The target is a DUF1493 family protein from Cytophagales, and the binder is a nanobody, with each chain numbered sequentially as shown.

Target sequence: MDNLERLTVLLEKHGVNRSKIKLTSTIQSFGFGPDEIDDFFDEFGETFHIDGKNYNYYDYFFEMVHPIYMIKDVYNRVFYPSKIKKLEITIDHLLRVIESGEWFKPIQQ

Starting nanobody, the first baseline: QVQLVESGGGLVQAGGSLRLSCAASGRTFTDYLMGWFRQAPGKERESVAAISAYFLTTHYADSVKGRFTISRDNSKNTVYLQMNSLKPEDTAVYYCAADGRRSRLDVENVAYWGQGTQVTVSS

The predicted pose of the binder on its target:
Amino acid sequence: MDNLERLTVLLEKHGVNRSKIKLTSTIQSFGFGPDEIDDFFDEFGETFHIDGKNYNYYDYFFEMVHPIYMIKDVYNRVFYPSKIKKLEITIDHLLRVIESGEWFKPIQQ
Amino acid sequence: QVQLVESGGGLVQAGGSLRLSCAASGRTFTDYLMGWFRQAPGKERESVAAISAYFLTTHYADSVKGRFTISRDNSKNTVYLQMNSLKPEDTAVYYCAADGRRSRLDVENVAYWGQGTQVTVSS
Repeated sequence: MDNLERLTVLLEKHGVNRSKIKLTSTIQSFGFGPDEIDDFFDEFGETFHIDGKNYNYYDYFFEMVHPIYMIKDVYNRVFYPSKIKKLEITIDHLLRVIESGEWFKPIQQ
Repeated sequence: QVQLVESGGGLVQAGGSLRLSCAASGRTFTDYLMGWFRQAPGKERESVAAISAYFLTTHYADSVKGRFTISRDNSKNTVYLQMNSLKPEDTAVYYCAADGRRSRLDVENVAYWGQGTQVTVSS
């Protein structure tokens, strides 16, 4: 079983519809809550033998929300979009991480 | 069942350091998000730090970021909390916690608690 199929099976286990899983799809687009993101990445690390030494959650995802932080995040998105930009994690990037055996930041286009 | 036993607490001067350990007994340590909570007298128990089982994702309370470091050694079924630059407001009973969810620790969702270890920071 190739790594794309193994990754697809893992994503399906975590509730992602197979039809949405394309190389350009982002983890951010799958509707995960913060708990589900941590669950997925922990099992990803287990399955593919990758630790998250260089992984910083807040490079990719907003802090789970106290209501005041929600209002601030919305404000920043409207008025300061460059301040709130988060790196996207594509399926292709995850495959590159699997091939390399370690986490590294995606290249922003 | 999982039993959690904390150690490493004690009295320390402000600016000092302590390292807490939490030994877990049980066959499912790697299924758990592990972490530390603390409770000062008359206060509610609060989350301090958490670490996931395999990807080792960490989360910290804002009040301890940059000063505290959580780590785990799955071969020893042990989680650690390195506490540096301690302040009197860090004085509390520190509890090791295990949760069956691979998410941030929440007091209401913790499956197993340790008995606690006292940390006292004098000025």

Nobody has measured binding here: the structures and the effects described below are all the output of a structure prediction model.

Should I expect Ala53Ser together with Thr57Gly, both in the CDR2 loop, to boost binding?

Result: No, expect a large decline. The baseline is kept. In it, Ala53 hydrogen-bonds through its backbone to the target's Asp42, while Thr57 only grazes the target's Asp38 and Tyr55. With both substitutions, the model no longer settles on a dependable arrangement, so there are no new contacts to read. Both changes are small, and the old contacts do not explain so large a predicted loss or say which substitution is responsible.

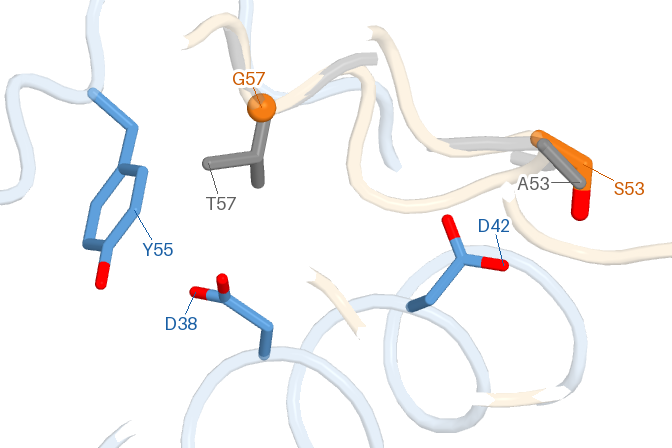
Ala53Ser and Thr57Gly, with the variant laid onto the earlier design's pose: old side chains are gray, new ones orange, and the target's Asp38, Asp42 and Tyr55 blue. The close-ups each come from a single predicted structure, whose polar contacts are dashed; the text follows the consensus of the predictions, so the two can differ.

Summarise the binding consequence of the Arg101Tyr, Arg102Asn variant for the target. Both positions are in CDR3.

Result: Strongly reduced binding is predicted, and the baseline stays. Arg101 has no steady partner in the baseline, but Arg102 is busy: it lies against the target's Asp39 and Asp42, forms salt bridges with Asp42 and Glu46, and hydrogen-bonds through its backbone to Asp39. The variant gives no reliable pose. A likely reason is that neutral Asn102 cannot replace a positive charge among these acids, though the two substitutions were made together and their shares cannot be separated.

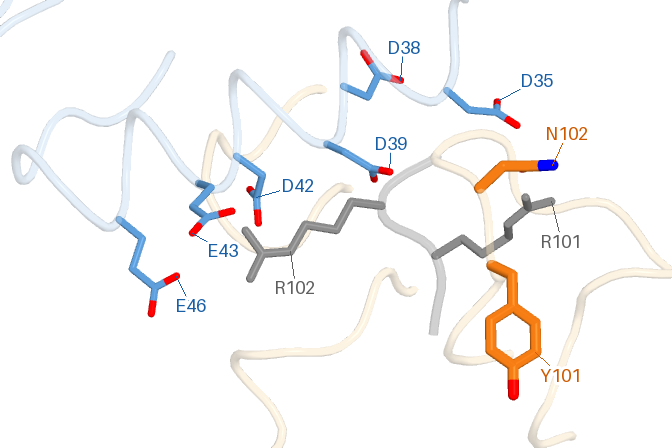
Arg101Tyr and Arg102Asn, with the variant laid onto the earlier design's pose, near the target's Asp35, Asp38, Asp39, Asp42, Glu43 and Glu46.

Would Phe55His, in CDR2, be considered an affinity-maturing change?

Result: No, it is predicted to erode affinity badly, so the baseline is unchanged. Phe55 sits among the target's Phe41, Ile50, Asp51, Gly52, Tyr55 and Trp103, and its backbone hydrogen-bonds to Asp42 and to the backbone of Gly52. With His55, no trustworthy placement emerges. Histidine is aromatic too, but smaller and more polar, which probably suits a site lined with Phe, Ile, Tyr and Trp less well.

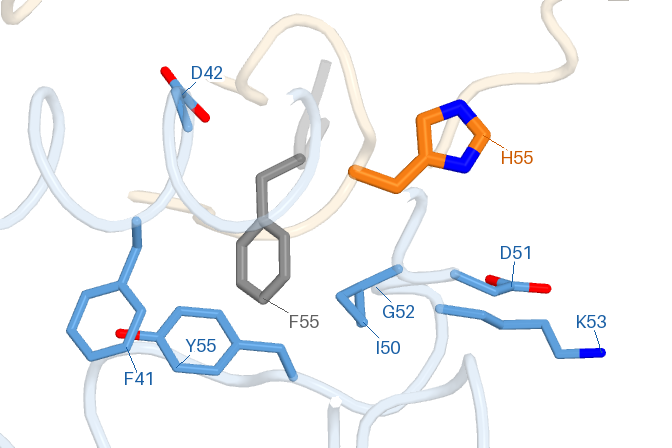
Phe55His, with the target's Phe41, Asp42, Ile50, Asp51, Gly52, Lys53 and Tyr55.

Should I expect Leu56Gly, the next position along CDR2, to boost binding?

Result: Yes, a boost is likely, and this candidate becomes the new baseline. Leu56 only skims the target's Asp42, and Gly56 does the same. The one recorded gain is next door, where the binder's Thr57 now rests against the target's Tyr55. Perhaps little is lost because the greasy leucine side chain had so little to hold on to; the contacts offer only a partial explanation for the predicted gain.

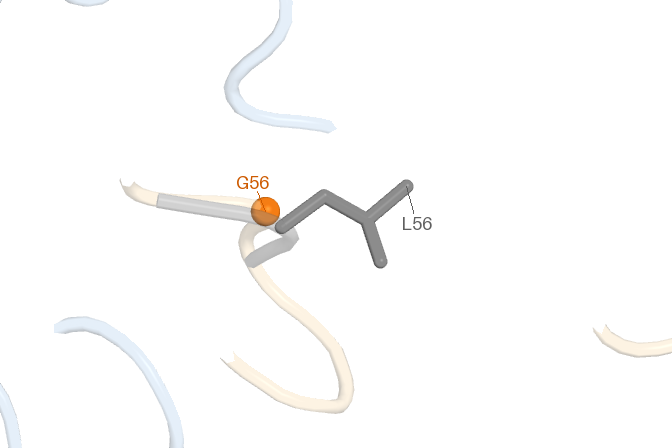
Leu56Gly, where no target residue is close enough to be drawn.

Summarise the binding consequence of the Gly100Glu, Asp106Tyr variant for the target. Both substitutions are in CDR3.

Result: Enhanced binding is predicted, and both substitutions are carried forward in a new baseline. Neither original residue has a steady target contact, and Glu100 still has none. Tyr106, however, hydrogen-bonds to the target's Asp35 and lies against it. Elsewhere, the binder's Tyr54 gains a hydrogen bond to Glu46. A neutral tyrosine plausibly suits acidic Asp35 better than another aspartate would, but the pair was tested together, so Tyr106 cannot be given sole credit.

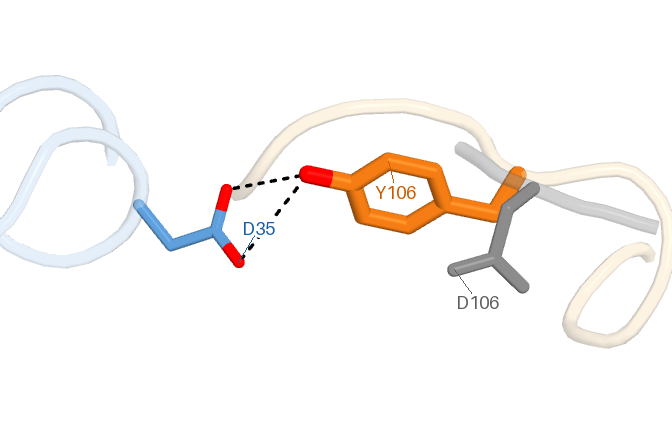
Asp106Tyr beside the target's Asp35.

Would Thr57Ile, in CDR2, be considered an affinity-maturing change?

Result: No, it is expected to erode affinity, and the baseline is retained. Thr57 lies against the target's Tyr55. Ile57 touches more, reaching Asp38 and Phe41 as well, while the binder's Arg102 exchanges a salt bridge with Glu43 for one with Asp42. Contact alone would not have suggested a loss. One possible cost is placing a greasy side chain beside charged Asp38.

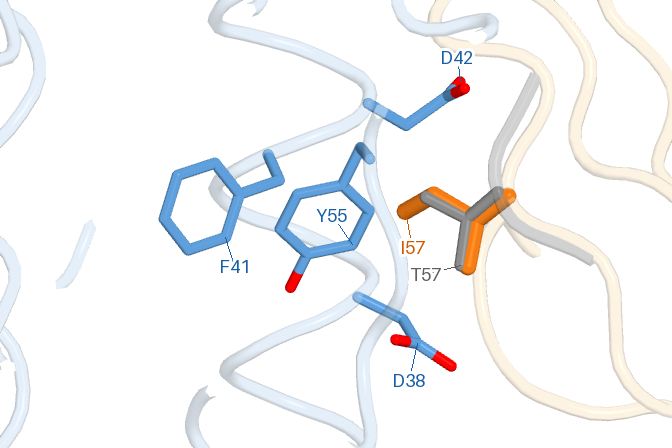
Thr57Ile, with the target's Asp38, Phe41, Asp42 and Tyr55.

Should I expect Arg104Lys, in CDR3, to boost binding?

Result: No, expect a decline; the baseline remains in place. Arg104 forms a salt bridge with the target's Asp38 and a hydrogen bond to Tyr57. Lys104 loses both and comes only loosely near Asp35 and Val65. Other contacts fade too: the binder's Asp62 loses its hydrogen bond to Tyr69, and Arg102 lets go of Glu43. Lysine keeps the positive charge, so the likely problem is its different size and shape.

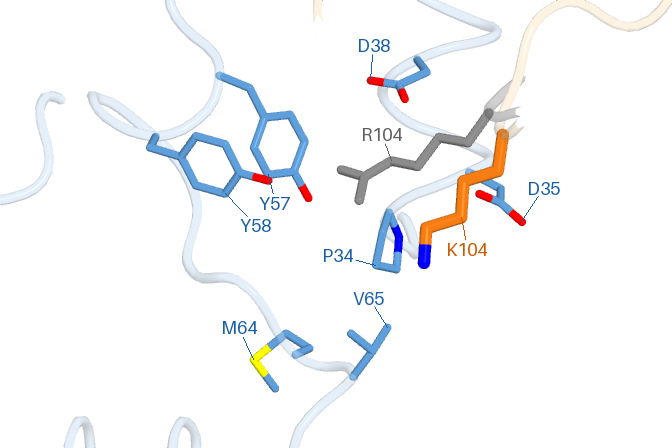
Arg104Lys, with the target's Pro34, Asp35, Asp38, Tyr57, Tyr58, Met64 and Val65.

Summarise the binding consequence of the Tyr54Ile, Ser103Asn variant, which changes CDR2 and CDR3 at once.

Result: Strongly reduced binding is predicted, and neither substitution is kept. Ile54 still lies against the target's Asp42 and Glu46 and keeps its backbone hydrogen bond to Asp42, but loses Tyr54's hydrogen bond to Glu46. Asn103 stays against Asp35, yet the backbone hydrogen bond from position 103 to Asp39 disappears. The binder's Ser52 and Arg102 also lose contacts, with Asp42 and Glu43 respectively. Isoleucine's side chain has no polar group to offer Glu46, which may contribute, but the two substitutions cannot be judged separately.

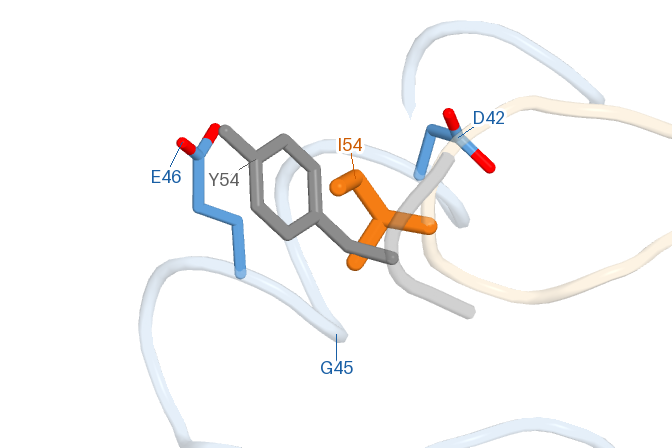
Tyr54Ile, with the target's Asp42, Gly45 and Glu46.

Would Ser103Leu, in CDR3, be considered an affinity-maturing change?

Result: No, affinity is predicted to erode, and the baseline holds. Ser103 touches the target's Asp35 and hydrogen-bonds through its backbone to Asp39. Leu103 covers both Asp35 and Asp38 but loses that hydrogen bond. The binder's Arg102 also gives up contact with Asp39 and Glu43, including a salt bridge with Glu43. The likely mismatch is a bulky, greasy side chain set among acids.

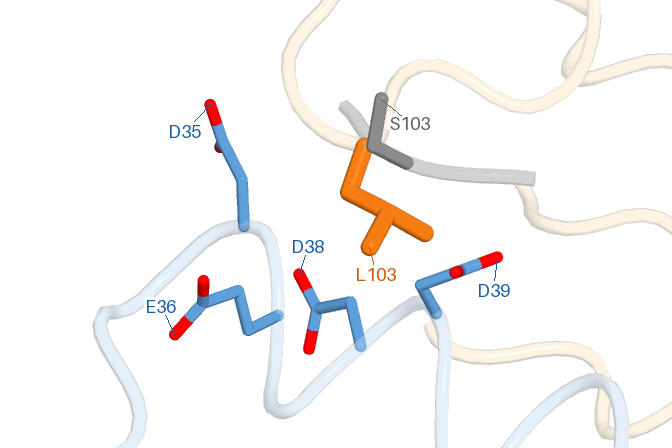
Ser103Leu, with the target's Asp35, Glu36, Asp38 and Asp39.

Should I expect Leu33Ala in CDR1 together with Asp99Thr in CDR3 to boost binding?

Result: Yes, a large boost is likely, and both substitutions enter the new baseline. Neither position has a steady target contact before or after. The shifts lie elsewhere in the binder: Phe55 gains contact with the target's Asp42 and Asp51, and Arg101 gains a salt bridge with Asp39. Against that, His59 loses contact with Asp38, Arg102 its salt bridge with Glu43, and Ser103 its backbone hydrogen bond to Asp39. Removing Asp99's negative charge may suit an acidic target, but the mixed contacts do not fully explain the result, and the pair shares the credit.

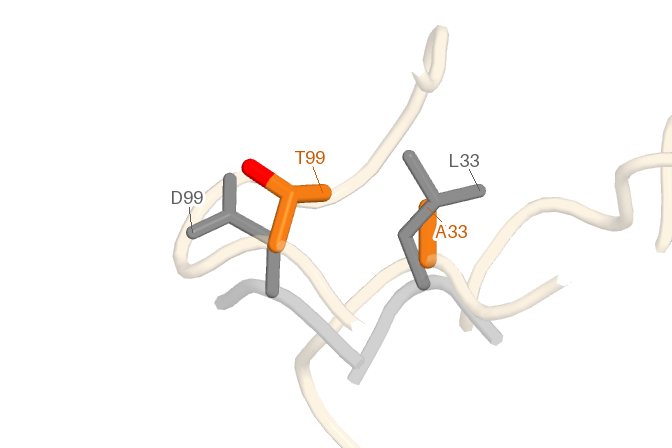
Leu33Ala and Asp99Thr, where no target residue is close enough to be drawn.

Summarise the binding consequence of the Ser52Arg variant, a CDR2 change, for the target.

Result: Strongly reduced binding is predicted; the baseline is not replaced. Ser52 hydrogen-bonds to the target's Asp42 and lies against it. Arg52 gains salt bridges with Asp38, Asp39 and Asp42, which looks attractive in isolation. Yet the neighbouring Ala53, Tyr54 and Phe55 all lose their backbone hydrogen bonds to Asp42. The much larger side chain probably disturbs the loop, costing more than the new charge pairs return.

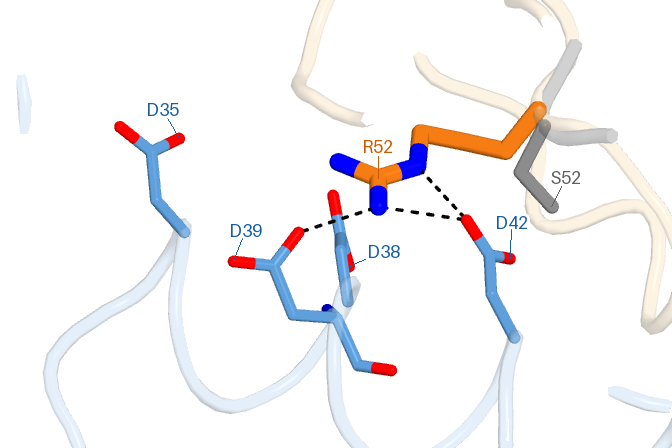
Ser52Arg, with the target's Asp35, Asp38, Asp39 and Asp42.

Would Ala53Ser with Tyr106Asp be considered an affinity-maturing change?

Result: No, the pair is expected to erode affinity, and the baseline stands. Ser53 keeps the backbone hydrogen bond to the target's Asp42 and adds another to the same residue. Asp106, however, has no steady contact, losing Tyr106's hydrogen bond and packing with Asp35. The binder's Tyr54 moves onto Gly45, losing its contact with Asp42 and its hydrogen bond to Glu46, and Arg101 loses its salt bridge with Asp39. Restoring a negative charge near Asp35 is a plausible cost, though the pair was not separated.

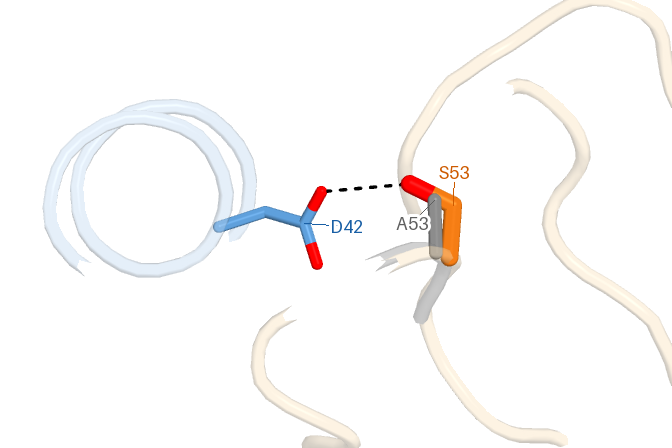
Ala53Ser beside the target's Asp42.

Should I expect Arg102Leu, in CDR3, to boost binding?

Result: No, expect a large decline, with the baseline left as it was. Arg102 touches the target's Asp39, Asp42 and Glu43, forms salt bridges with Asp42 and Glu46, and its side chain hydrogen-bonds to the backbone of Asp42. Leu102 has no steady target contact at all. The binder's Ser52 also loses its contact with Asp42, and Arg101 its salt bridge with Asp39. This is a single substitution, so the predicted loss belongs to position 102; uncharged leucine cannot form salt bridges with these acids.

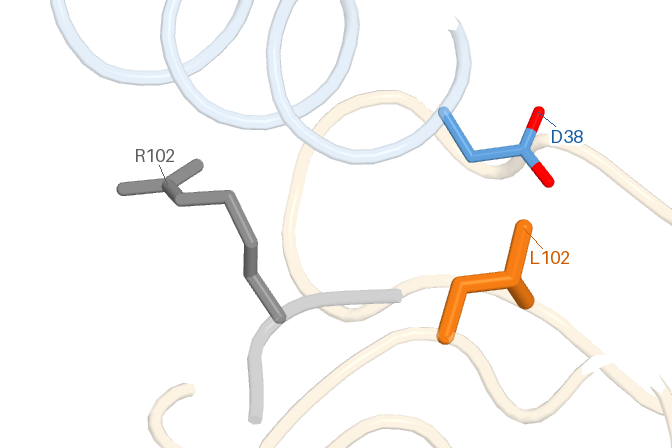
Arg102Leu, with the old binder laid onto the new pose, near the target's Asp38.

Summarise the binding consequence of the Arg102Thr, Tyr106Ser variant, both in CDR3.

Result: Strongly reduced binding is predicted, and the baseline persists. Thr102 merely brushes the target's Asp39, abandoning the salt bridges with Asp42 and Glu46. Ser106 makes no steady contact where Tyr106 had met Asp35. The binder's His59 and Ser103 pick up contacts with Asp38, but these do not compensate. Threonine is polar but carries no charge, the probable weakness at position 102; how much the loss of Tyr106 adds is unknown.

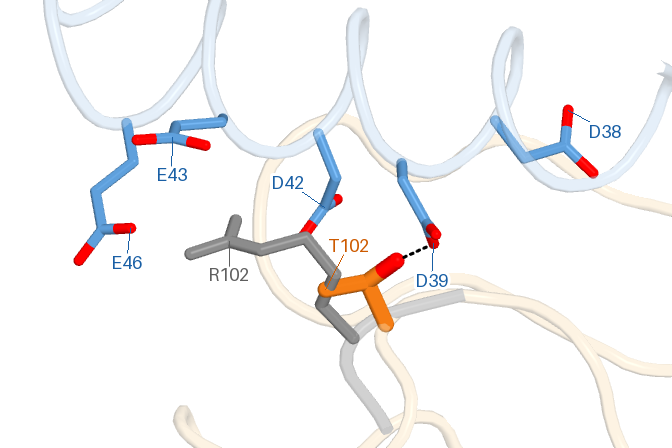
Arg102Thr, with the target's Asp38, Asp39, Asp42, Glu43 and Glu46.

Would Ala53Asn with Gly56Arg, both in CDR2, be considered an affinity-maturing change?

Result: No, affinity is predicted to erode sharply, and the baseline is kept. Asn53 preserves the backbone hydrogen bond to the target's Asp42, and Arg56 forms a new salt bridge with Asp51. The binder's Ser103 also gains a backbone hydrogen bond to Asp39. In exchange, Phe55 loses contact with Asp42, and the side chain of Arg102 loses its hydrogen bond to Asp42's backbone. Added bulk in CDR2 may be part of the cost, but these contacts do not fully explain so large a drop.

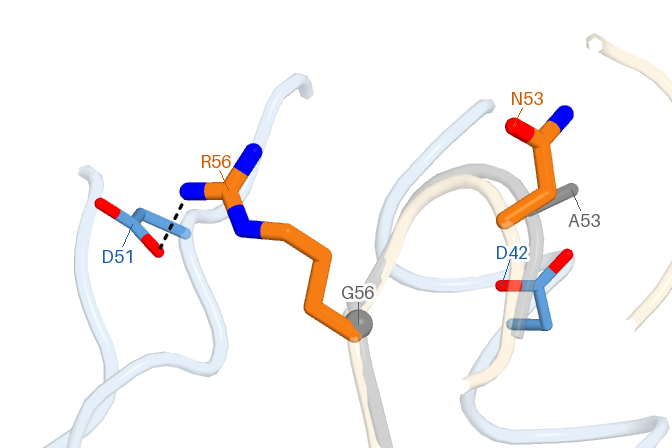
Ala53Asn and Gly56Arg, with the target's Asp42 and Asp51.

Should I expect Ser103Tyr, in CDR3, to boost binding?

Result: No, expect a decline; the baseline does not change. In the current baseline, Ser103's side chain hydrogen-bonds to Asp39 of the target, including its backbone, and the residue lies against Asp38. Tyr103 spreads over Asp35, Asp38 and Asp39 but loses those hydrogen bonds. Across the interface, the binder's Ser52 and Tyr54 lose contact with Asp42, and Tyr54 its hydrogen bond to Glu46. The larger side chain probably takes more room than this spot allows.

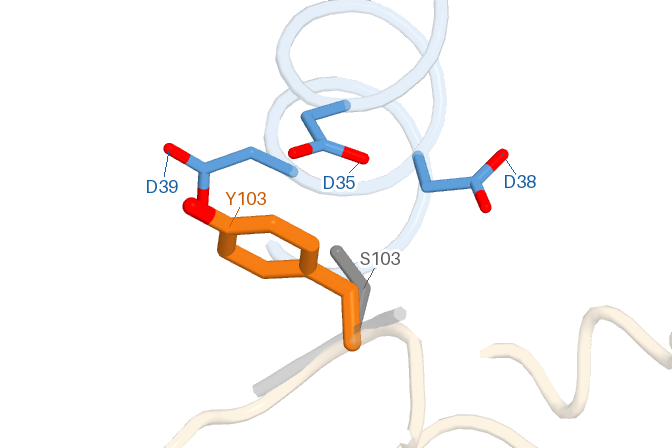
Ser103Tyr, with the target's Asp35, Asp38 and Asp39.

Summarise the binding consequence of the Tyr54Arg, Ser103His variant, which joins a CDR2 and a CDR3 substitution.

Result: Strongly reduced binding is predicted, so the baseline survives. Tyr54 had contacted the target's Asp42 and Glu46, with hydrogen bonds to both, and Ser103 had hydrogen-bonded to Asp39. The model finds no dependable pose for the variant, so the fate of those contacts cannot be followed. Both new side chains are larger than serine or differently shaped from tyrosine, which may matter, but the contacts cannot assign blame.

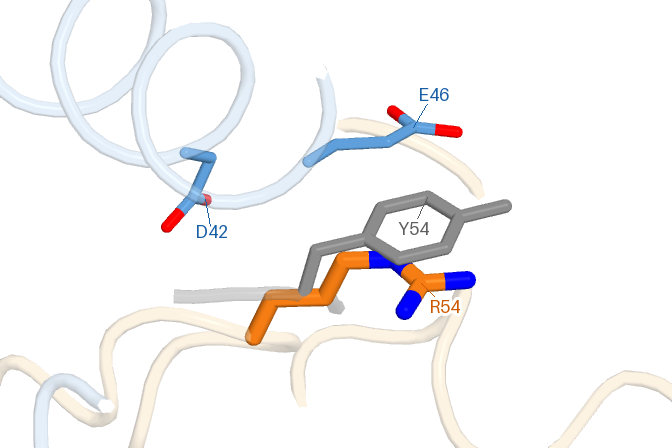
Tyr54Arg, with the target's Asp42 and Glu46.

Would Tyr54Arg with Gly56Ala, both in CDR2, be considered an affinity-maturing change?

Result: No, a large erosion of affinity is predicted, and the baseline is again retained. Arg54 forms a salt bridge with the target's Glu46, but the backbone hydrogen bond and packing with Asp42 are gone. Ala56 still only skims Asp42. The binder's Ser52 loses contact with Asp42, while Phe55 loses contact with Asp51 and its backbone pairing with Gly52. Arginine supplies charge but not tyrosine's aromatic ring, a plausible shortfall, although Gly56Ala may also contribute.

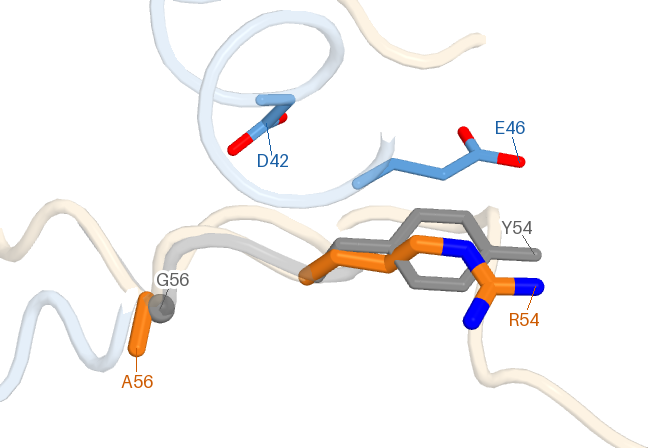
Tyr54Arg and Gly56Ala, with the target's Asp42 and Glu46.

The best candidate overall is therefore the baseline set by Leu33Ala with Asp99Thr, which also carries Leu56Gly, Gly100Glu and Asp106Tyr. It is predicted to bind far better than the starting nanobody.

Final nanobody: QVQLVESGGGLVQAGGSLRLSCAASGRTFTDYAMGWFRQAPGKERESVAAISAYFGTTHYADSVKGRFTISRDNSKNTVYLQMNSLKPEDTAVYYCAATERRSRLYVENVAYWGQGTQVTVSS

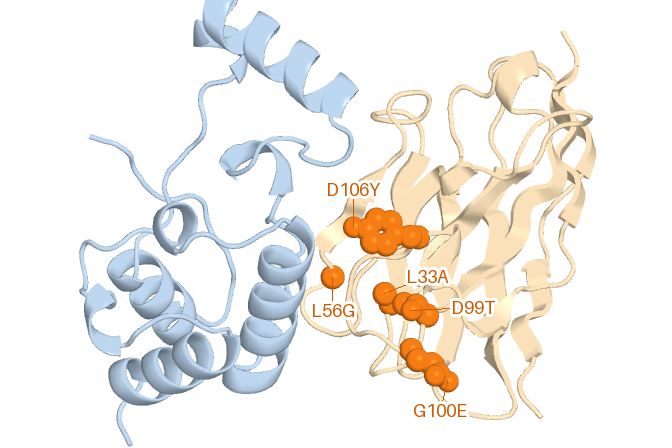
The whole final complex, with the target pale blue, the binder pale orange, and the side chains that differ from the start shown as orange spheres.

What does this target want from a binder? The predictions favor a nanobody that answers a strongly acidic helical surface, Asp35 to Glu46, while filling a neighbouring site with an aromatic ring. Phe55 does the filling, and histidine is a poor stand-in. Arg102 carries the central charge pairing: leucine alone fails there, and asparagine and threonine fail within pairs. Arg104 should stay arginine, since lysine keeps the charge but loses the contacts.

Positive charge is not welcome everywhere. Ser52 is best left small, because arginine gains salt bridges there but upsets the loop's hydrogen bonds to Asp42. Tyr54 also looks worth keeping, though its replacements were tested only alongside other changes. Ser103 favors a small, polar side chain over leucine or tyrosine. At position 57, threonine is preferred to isoleucine, despite isoleucine's wider contact.

Glycine is favored over leucine at position 56; larger replacements for that glycine appeared only in losing pairs. Tyrosine at 106 is a promising partner for Asp35, but its own contribution was never isolated. Nor were those of Ala33 and Thr99, a reminder that positions without direct contact can still matter to the prediction. Above all, avoid trading an established network of contacts for one attractive new salt bridge or a little more surface.